Swapping residues on a nanobody against a lipocalin-like protein

The target is a lipocalin-like protein from Spirosoma; lipocalins are typically small beta-barrel proteins. The binder is a nanobody, a single antibody domain whose three loops, CDR1 to CDR3, do most of the touching. Each chain is numbered sequentially, not by an antibody scheme.

Target sequence: MKQYLSLVVATLFVISACKTNAPVPETDLTLGLTGVYPLTSYQSGAVVRPLPDGAYSMKFTTSRLDNTHLSAVLTVTETPGSFDVATYTFELTRGSTADSLVNVSVQGTPVGSMSARTMDVTVQWDGRTRRVKAAR
Starting nanobody: EVQLVESGGGVVQPGGSLRLSCAASGSISDDYYMAWYRQAPGKQRELVALISSGGRTKSADSVKGRFTISRVNAKDTVYLQMNSLRPEDTALYYCYMFEFDDFGFTHYWGQGTLVTVSS

Predicted structure:
Amino acid sequence: MKQYLSLVVATLFVISACKTNAPVPETDLTLGLTGVYPLTSYQSGAVVRPLPDGAYSMKFTTSRLDNTHLSAVLTVTETPGSFDVATYTFELTRGSTADSLVNVSVQGTPVGSMSARTMDVTVQWDGRTRRVKAAR
Amino acid sequence: EVQLVESGGGVVQPGGSLRLSCAASGSISDDYYMAWYRQAPGKQRELVALISSGGRTKSADSVKGRFTISRVNAKDTVYLQMNSLRPEDTALYYCYMFEFDDFGFTHYWGQGTLVTVSS
């Protein structure tokens, strides 16, 4: 006679316990990373195209939320108008020190990297995943 | 190649309503948005409202709460429902489509449909 025991793993997420006194890094990872990053390429599927394309352009505008988080607003500009396509919270972690890259995650998923001059991220909006690059 | 066919313009009294429609036909990629622009005499063309292929919408502040852009599921037809119309809404209204495909970014404009708001 086989007995099946239902193993119910009650995962308790005790936020306070998971966030004990580990210090937040004193280094502000957002330094030099705020402002406007004009996009230089747009990839959807296998096709990569440079930006701007005539009057069509895109940019990220970033602003500081705390030492490890940026608000990043993605904007399309098409004369005579512009609109925000998406807003992300970029979660920053240390990257390679040789080129000052910072790793970027969105909602816990790695999406790419950025520096004071560059950005290379794979993000989603309108149900489609796209890789975009920026330089300033 | 995409063609945009507009309809629904006309003359209406202040406070009235109109519904514009724009049908997009032809070979359309999955990566696009459609919009309504308007141009009053002597003014620059301005964005009124837009809708992405995923259904995301934005509207200009001047029409917020009065105009609603929408799309019929599984069709590339967009509508602009215009309520509480004012004389300053008088303009030529253009359907616009922007898409990304294997050949780059392509812009399509309709011919425009006239909306006149007067008593």
């Amino acid at each position: 006679m086989k007995q099946y025991l239902s193993l119910v793993v009650a995962t308790l997420f005790v936020i306070s316990a998971c966030k004990t006194n580990a210090p937040v890094p004193e280094t502000d990872l957002t330094l030099g990373l705020t402002g406007v990053y004009p996009l230089t390429s747009y990839q959807s599927g296998a096709v990569v195209r440079p930006l701007p394309d005539g009057a069509y352009s895109m940019k990220f505008t970033t602003s500081r939320l705390d030492n490890t988080h940026l608000s990043a607003v993605l904007t399309v500009t098409e004369t005579p108008g512009s609109f925000d396509v998406a807003t992300y919270t970029f979660e920053l972690t240390r990257g390679s020190t040789a080129d000052s890259l910072v790793n970027v995650s969105v909602q816990g998923t790695p999406v790419g990297s950025m520096s004071a001059r560059t950005m290379d991220v794979t993000v989603q909006w309108d149900g489609r995943t796209r890789r975009v690059k920026a330089a300033r | 190649e995409v063609q945009l066919v507009e309809s629904g313009g006309g003359v209406v009294q202040p406070g009235g309503s109109l519904r514009l429609s724009c049908a997009a036909s032809g070979s359309i990629s999955d990566d696009y948005y459609m919009a309504w622009y308007r141009q009053a005499p002597g003014k620059q063309r301005e964005l009124v409202a837009l809708i992405s292929s995923g259904g995301r919408t934005k509207s200009a502040d001047s029409v917020k709460g009065r105009f609603t852009i929408s799309r019929v599921n599984a069709k590339d037809t967009v509508y602009l429902q215009m309520n509480s119309l004012r004389p300053e809404d008088t303009a030529l209204y253009y359907c616009y489509m922007f898409e990304f495909d294997d050949f780059g970014f392509t812009h399509y404009w309709g011919q425009g449909t006239l909306v006149t708001v007067s008593s």

All structures and binding changes described here are a computational model's predictions, not observations.

In the starting pose, CDR3 lies along the target's strands and nearby loops. The binder's F100 covers target residues Y42, S44, V47 and R49, its F105 rests on Y42, L51, D53 and Y56, and its F98 meets Y56. Y96 hydrogen-bonds to the target's E78, and the backbone of D102 to R49. From CDR1, D31 hydrogen-bonds to Y42 and forms a salt bridge with R130, while Y33 meets F83. From CDR2, L50 also meets F83, S52 hydrogen-bonds to D126, and R56 reaches the backbone of V85.

Each candidate applies its swaps to the current lead, the best design so far, and replaces it only if predicted to bind better.

1. With K58R, the predicted hold of the binder on the target loosens, so the starting design stays the current lead. K58, in CDR2, only grazes the target's D84. The model finds no reliable placement for the arginine variant. Both side chains are positively charged, so charge alone does not explain the loss, and the contacts offer no other reason.

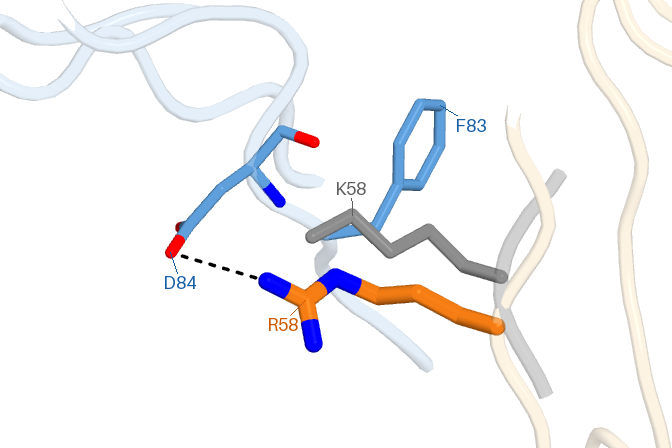
K58R beside target residues F83 and D84, with the old side chain gray, the new one orange and the target blue. Only one of the repeated predictions is pictured each time, with dashes for its possible hydrogen bonds; a bond that most other predictions lack is treated as absent in the text.

2. Looking at Y96F + F98L + F100D + F105N, the predicted binding verdict is unfavorable, and the lead stays. All four positions are in CDR3. Y96 gives up the hydroxyl available for bonding to the target's E78, and the other three lose aromatic rings that rest on residues such as Y42 and Y56. No trustworthy pose emerges. Swapping large nonpolar rings for small polar groups at 100 and 105 probably hurts, but the four effects cannot be separated.

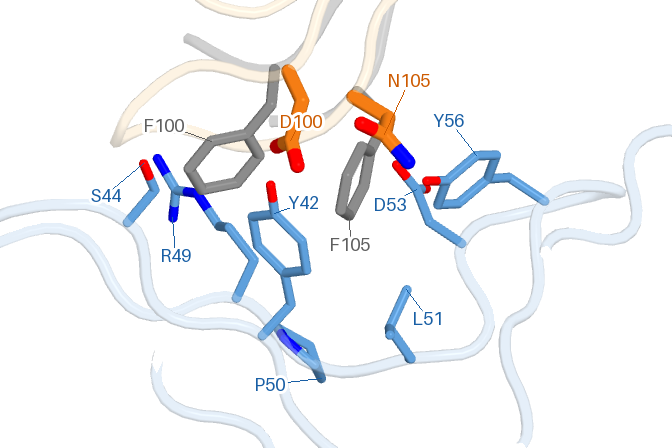
F100D and F105N, laid onto the earlier design's pose, near target residues Y42, S44, R49, P50, L51, D53 and Y56.

3. Judged against the current lead, the R56H + F98W + D101Q variant's predicted hold on the target is neither firmer nor looser, and it is not carried forward. In the lead, R56 bonds to the backbone of the target's V85, F98 covers Y56, and D101 lightly touches V47. The variant's own pose is too uncertain to read, so the contacts cannot say why the result is level.

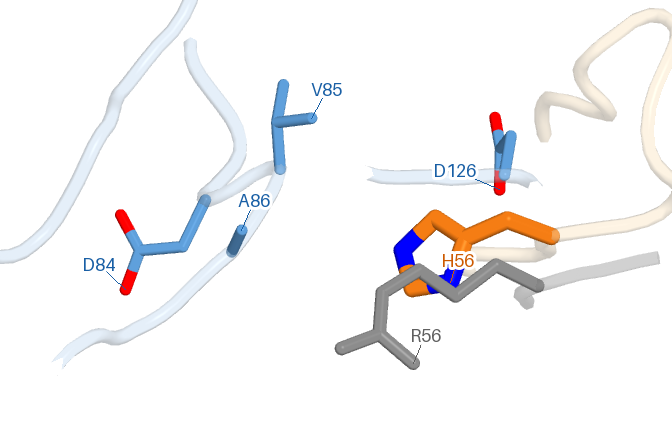
R56H near target residues D84, V85, A86 and D126.

4. With L50F + F98Y + D102N, the predicted hold of the binder on the target is essentially unchanged, and the lead stays. F50 still rests on the target's F83. Y98 keeps Y56 and adds a hydrogen bond to D53, and Y33 now reaches Y56 too. Against that, residue 102 loses its backbone hydrogen bond to R49 and merely brushes V47. Gains and losses may roughly cancel.

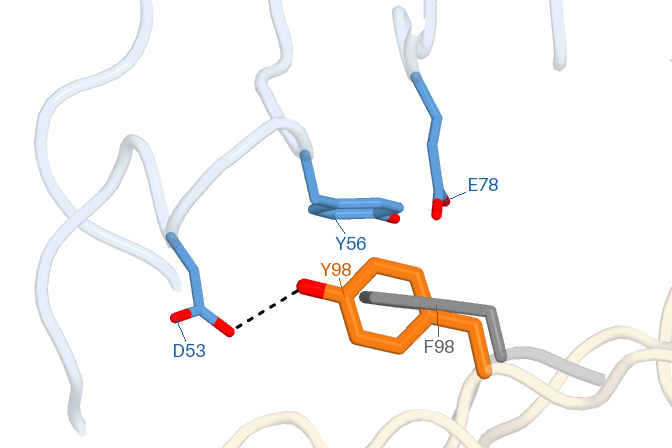
F98Y near target residues D53, Y56 and E78.

5. Looking at D101P + D102P + F103P + F105W, the predicted binding verdict is strongly favorable, and all four swaps go into the new lead. P101 now rests on the target's Y42 and R49, and P102 on V47, while P103 adds only light touches. W105 keeps every contact of F105, adds M58 and hydrogen-bonds to D53. Elsewhere D31 loses its hydrogen bond to Y42, but Y33 gains one to the backbone of V85. Tryptophan's larger aromatic surface plausibly helps, though no single swap can claim the credit.

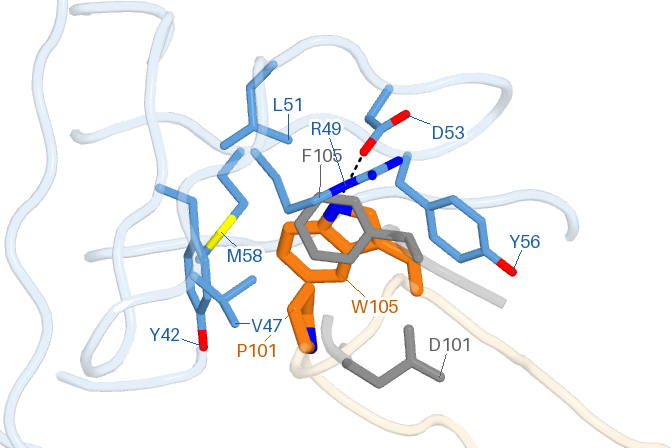
D101P and F105W near target residues Y42, V47, R49, L51, D53, Y56 and M58.

6. Judged against the current lead, the R56N + K58Q + P102E + H107S variant's predicted hold on the target is looser, and the lead stays. In the new lead, R56 bonds to the backbone of V85 and forms a salt bridge with D126. N56 keeps only a hydrogen bond to D126. Q58 gains a bond to the backbone of D84, E102 still covers V47, and S107 bonds to both Y56 and E78. Asparagine's lack of charge is a likely weakness opposite D126, but the swaps came together.

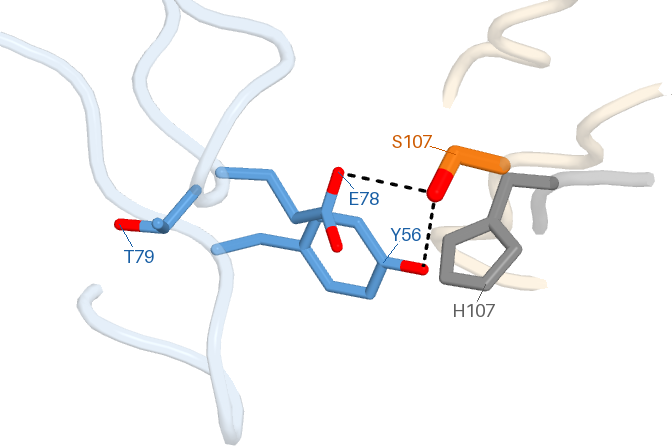
H107S near target residues Y56, E78 and T79.

7. With S52E, the predicted hold of the binder on the target loosens greatly, and the lead stays. S52, in CDR2, hydrogen-bonds to the target's D126. The glutamate loses that bond and ends up close to D84, another negative charge. The binder's D30 and W109 also lose contacts, with R128 and P80. Repulsion between like charges is the likely cause, and here only one swap is involved.

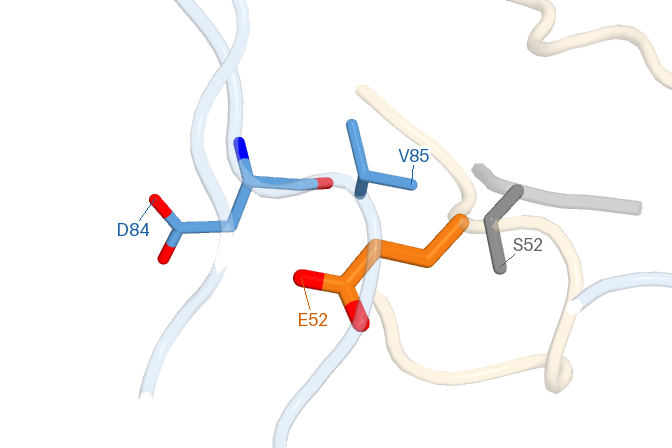
S52E near target residues D84 and V85, with the old binder laid onto the new pose.

8. Looking at F100L, the predicted binding verdict is unfavorable, and the lead stays. In the lead, F100 rests on the target's Y42, V85 and W125. Leucine only grazes Y42 and W125 and misses V85, and Y33 loses its bond to the V85 backbone. Leucine is smaller and has no aromatic ring, so it probably offers Y42 and W125 too little.

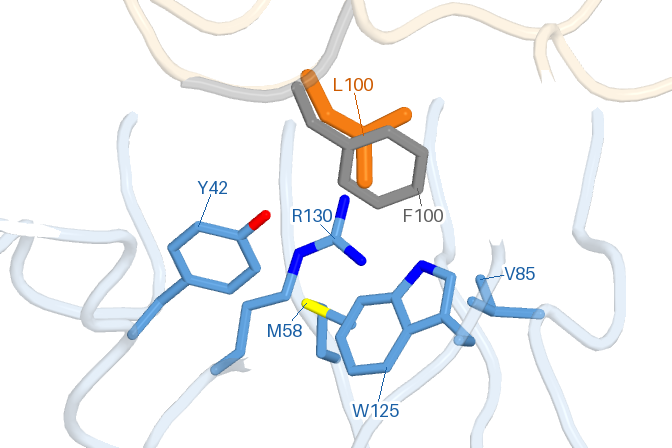
F100L near target residues Y42, M58, V85, W125 and R130.

9. Judged against the current lead, the D31E + G54L + F100L + P103E variant's predicted hold on the target is far looser, and the lead stays. D31 pairs with the target's R130 and lies against R128; G54 and P103 make only light touches. No dependable pose is available. F100L was already unfavorable alone and probably contributes, but the shares of the other three remain unknown.

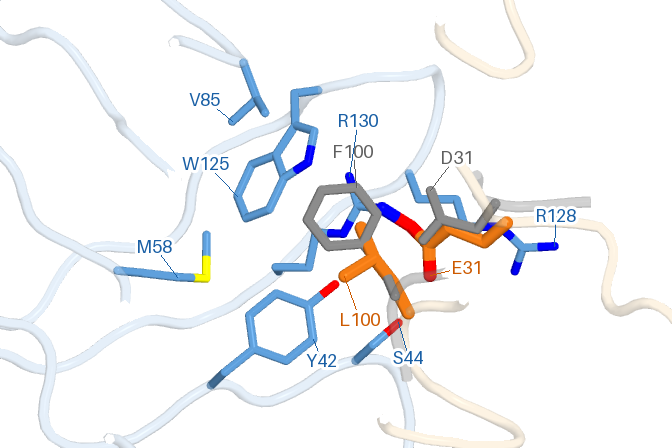
D31E and F100L near target residues Y42, S44, M58, V85, W125, R128 and R130.

10. With F100I, the predicted hold of the binder on the target loosens greatly, and the lead stays. The phenylalanine covers the target's Y42, V85 and W125, whereas the isoleucine variant has no pose firm enough to interpret. Like leucine, isoleucine is nonpolar but not aromatic, which suggests that greasiness alone is not enough here.

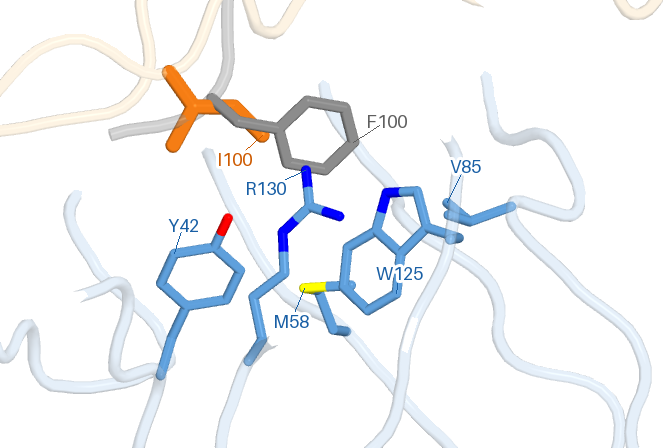
F100I, laid onto the earlier design's pose, near target residues Y42, M58, V85, W125 and R130.

11. Looking at S52G + S53G + F98L + T106H, the predicted binding verdict is strongly unfavorable, and the lead stays. Glycine at 52 has no side chain to bond with the target's D126, and leucine replaces a ring that rests on Y56, V76 and F83. S53 and T106 make only slight contact beforehand. Losing the F98 ring may matter most, but with four swaps and no reliable pose that stays a guess.

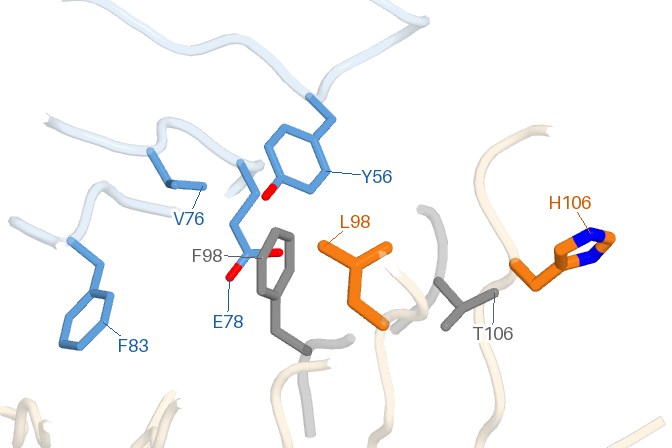
F98L and T106H near target residues Y56, V76, E78 and F83.

12. Judged against the current lead, the G104R + T106S + H107S variant's predicted hold on the target is firmer, and all three swaps join the new lead. R104 makes no steady contact, and S106 grazes the target's Y56 much as T106 did. H107 already bonded to Y56; S107 does so through both its side chain and its backbone. D30 loses its backbone bond to R128. These modest changes do not clearly explain the gain.

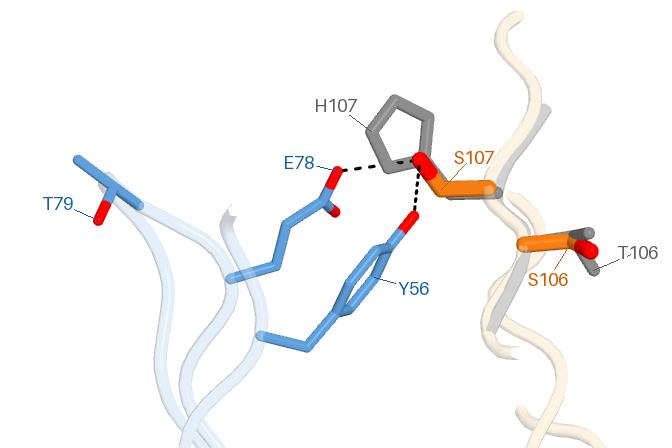
T106S and H107S near target residues Y56, E78 and T79.

13. With D31L + L50Q + P102I, the predicted hold of the binder on the target loosens greatly, and the lead stays. D31 forms a salt bridge with the target's R130, L50 rests on F83, and P102 covers V47. The variant's pose cannot be trusted. Leucine has no charge to offer R130, a likely part of the loss, though the other two swaps may share it.

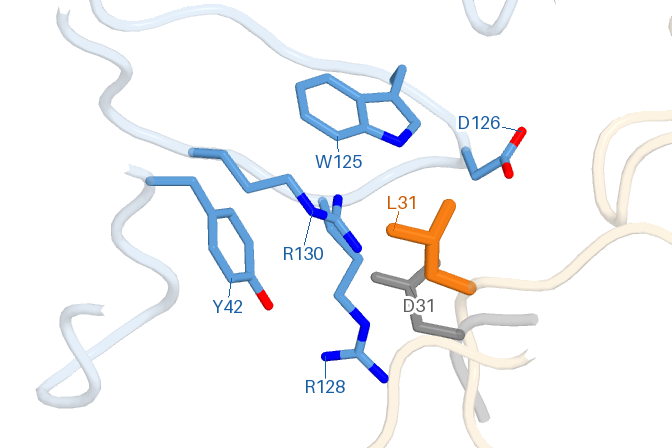
D31L near target residues Y42, W125, D126, R128 and R130.

14. Looking at D30M + Y33F + S53P + F98D, the predicted binding verdict is strongly unfavorable, and the lead stays. D30 pairs with the target's R128, Y33 rests on F83, S53 barely meets D126, and F98 covers Y56, V76 and E78. The model gives no usable pose. An aspartate at 98 would bring negative charge toward E78, a plausible problem, but the bundle hides each swap's share.

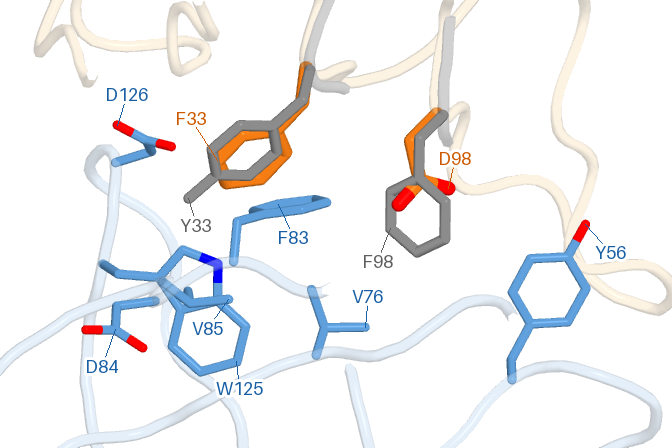
Y33F and F98D, laid onto the earlier design's pose, near target residues Y56, V76, F83, D84, V85, W125 and D126.

15. Judged against the current lead, the R56Q + P101E + P102D + W105F variant's predicted hold on the target is looser, and the lead stays. Q56 only grazes D126, losing the salt bridge and the bond to V85's backbone. E101 loses its backbone bond to Y42 and most of its contact there. D102 gains a salt bridge with R49, and F105 keeps most of W105's contacts. The new charge pair evidently does not make up for the losses, whichever of them weighs most.

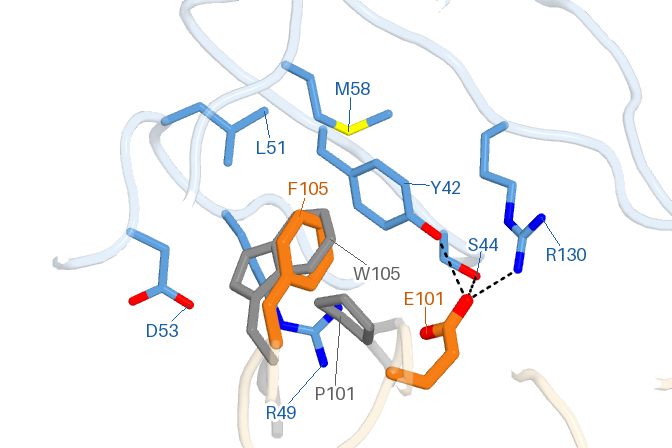
P101E and W105F near target residues Y42, S44, R49, L51, D53, M58 and R130.

16. With P101T, the predicted hold of the binder on the target loosens greatly, and the lead stays. P101 rests on the target's Y42 and R49, and its backbone bonds to Y42. T101 has no steady contact, and F100 also loses Y42 and W125. Proline's rigid ring may help keep this part of CDR3 in place, which threonine cannot do as well.

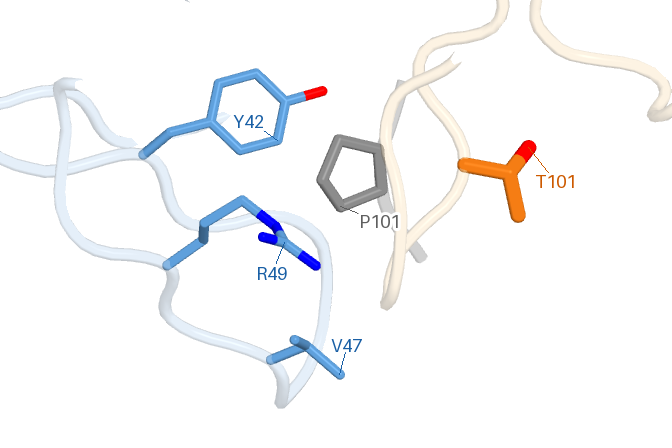
P101T near target residues Y42, V47 and R49.

17. Looking at Y33V, the predicted binding verdict is favorable, and the swap enters the lead. V33, in CDR1, still rests on the target's F83. Around it, Y37 gains a hydrogen bond to the backbone of S82, K58 a salt bridge with D84, and Y96 contact with F83. A smaller nonpolar side chain seems to be enough at F83, and may let its neighbors settle better.

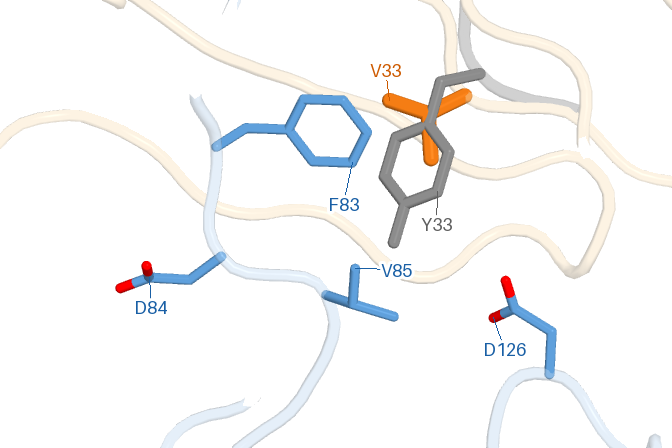
Y33V near target residues F83, D84, V85 and D126.

The best design overall is this last one, which carries Y33V, D101P, D102P, F103P, G104R, F105W, T106S and H107S. It is predicted to bind far better than the starting nanobody.

Final nanobody: EVQLVESGGGVVQPGGSLRLSCAASGSISDDYVMAWYRQAPGKQRELVALISSGGRTKSADSVKGRFTISRVNAKDTVYLQMNSLRPEDTALYYCYMFEFPPPRWSSYWGQGTLVTVSS

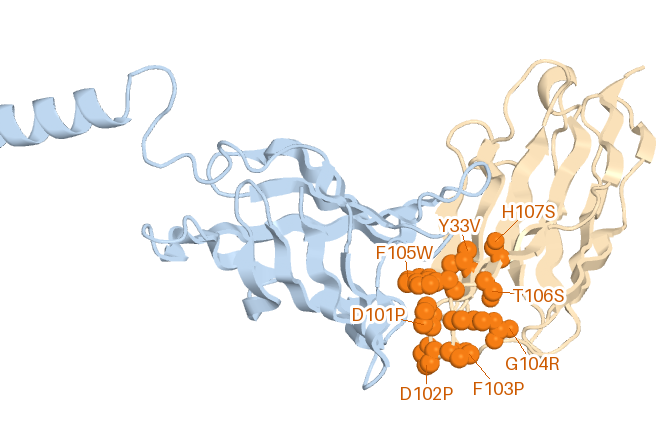
The whole final complex, with the target pale blue, the binder pale orange and the side chains that differ from the start shown as orange spheres.

What does this target want from a binder? The predictions favor a CDR3 rich in aromatic rings. Position 100 is the clearest case: phenylalanine meets the target's Y42, V76, V85 and W125, and both leucine and isoleucine fail there alone. Position 105 seems to suit a large ring, best as tryptophan, over Y42, L51, Y56 and M58. Position 98 probably wants one too, since tyrosine and tryptophan appeared in level bundles, and leucine and aspartate only in losing ones.

Proline is favored at 101, where threonine alone costs a great deal. At 102 and 103 the evidence is bundled and weaker. Against F83, a compact nonpolar residue works at 33, and leucine at 50 is a sound default.

Charge should follow the target's own. D31 suits R128 and R130, though it was never tested alone. R56 faces D126 and the V85 backbone, and its replacements brought no gain in any bundle. Lysine at 58 can pair with D84, and even arginine does worse there. Small, polar serine suits position 52 beside D126, while glutamate is the swap to avoid: it adds negative charge where the target already has D84 and D126.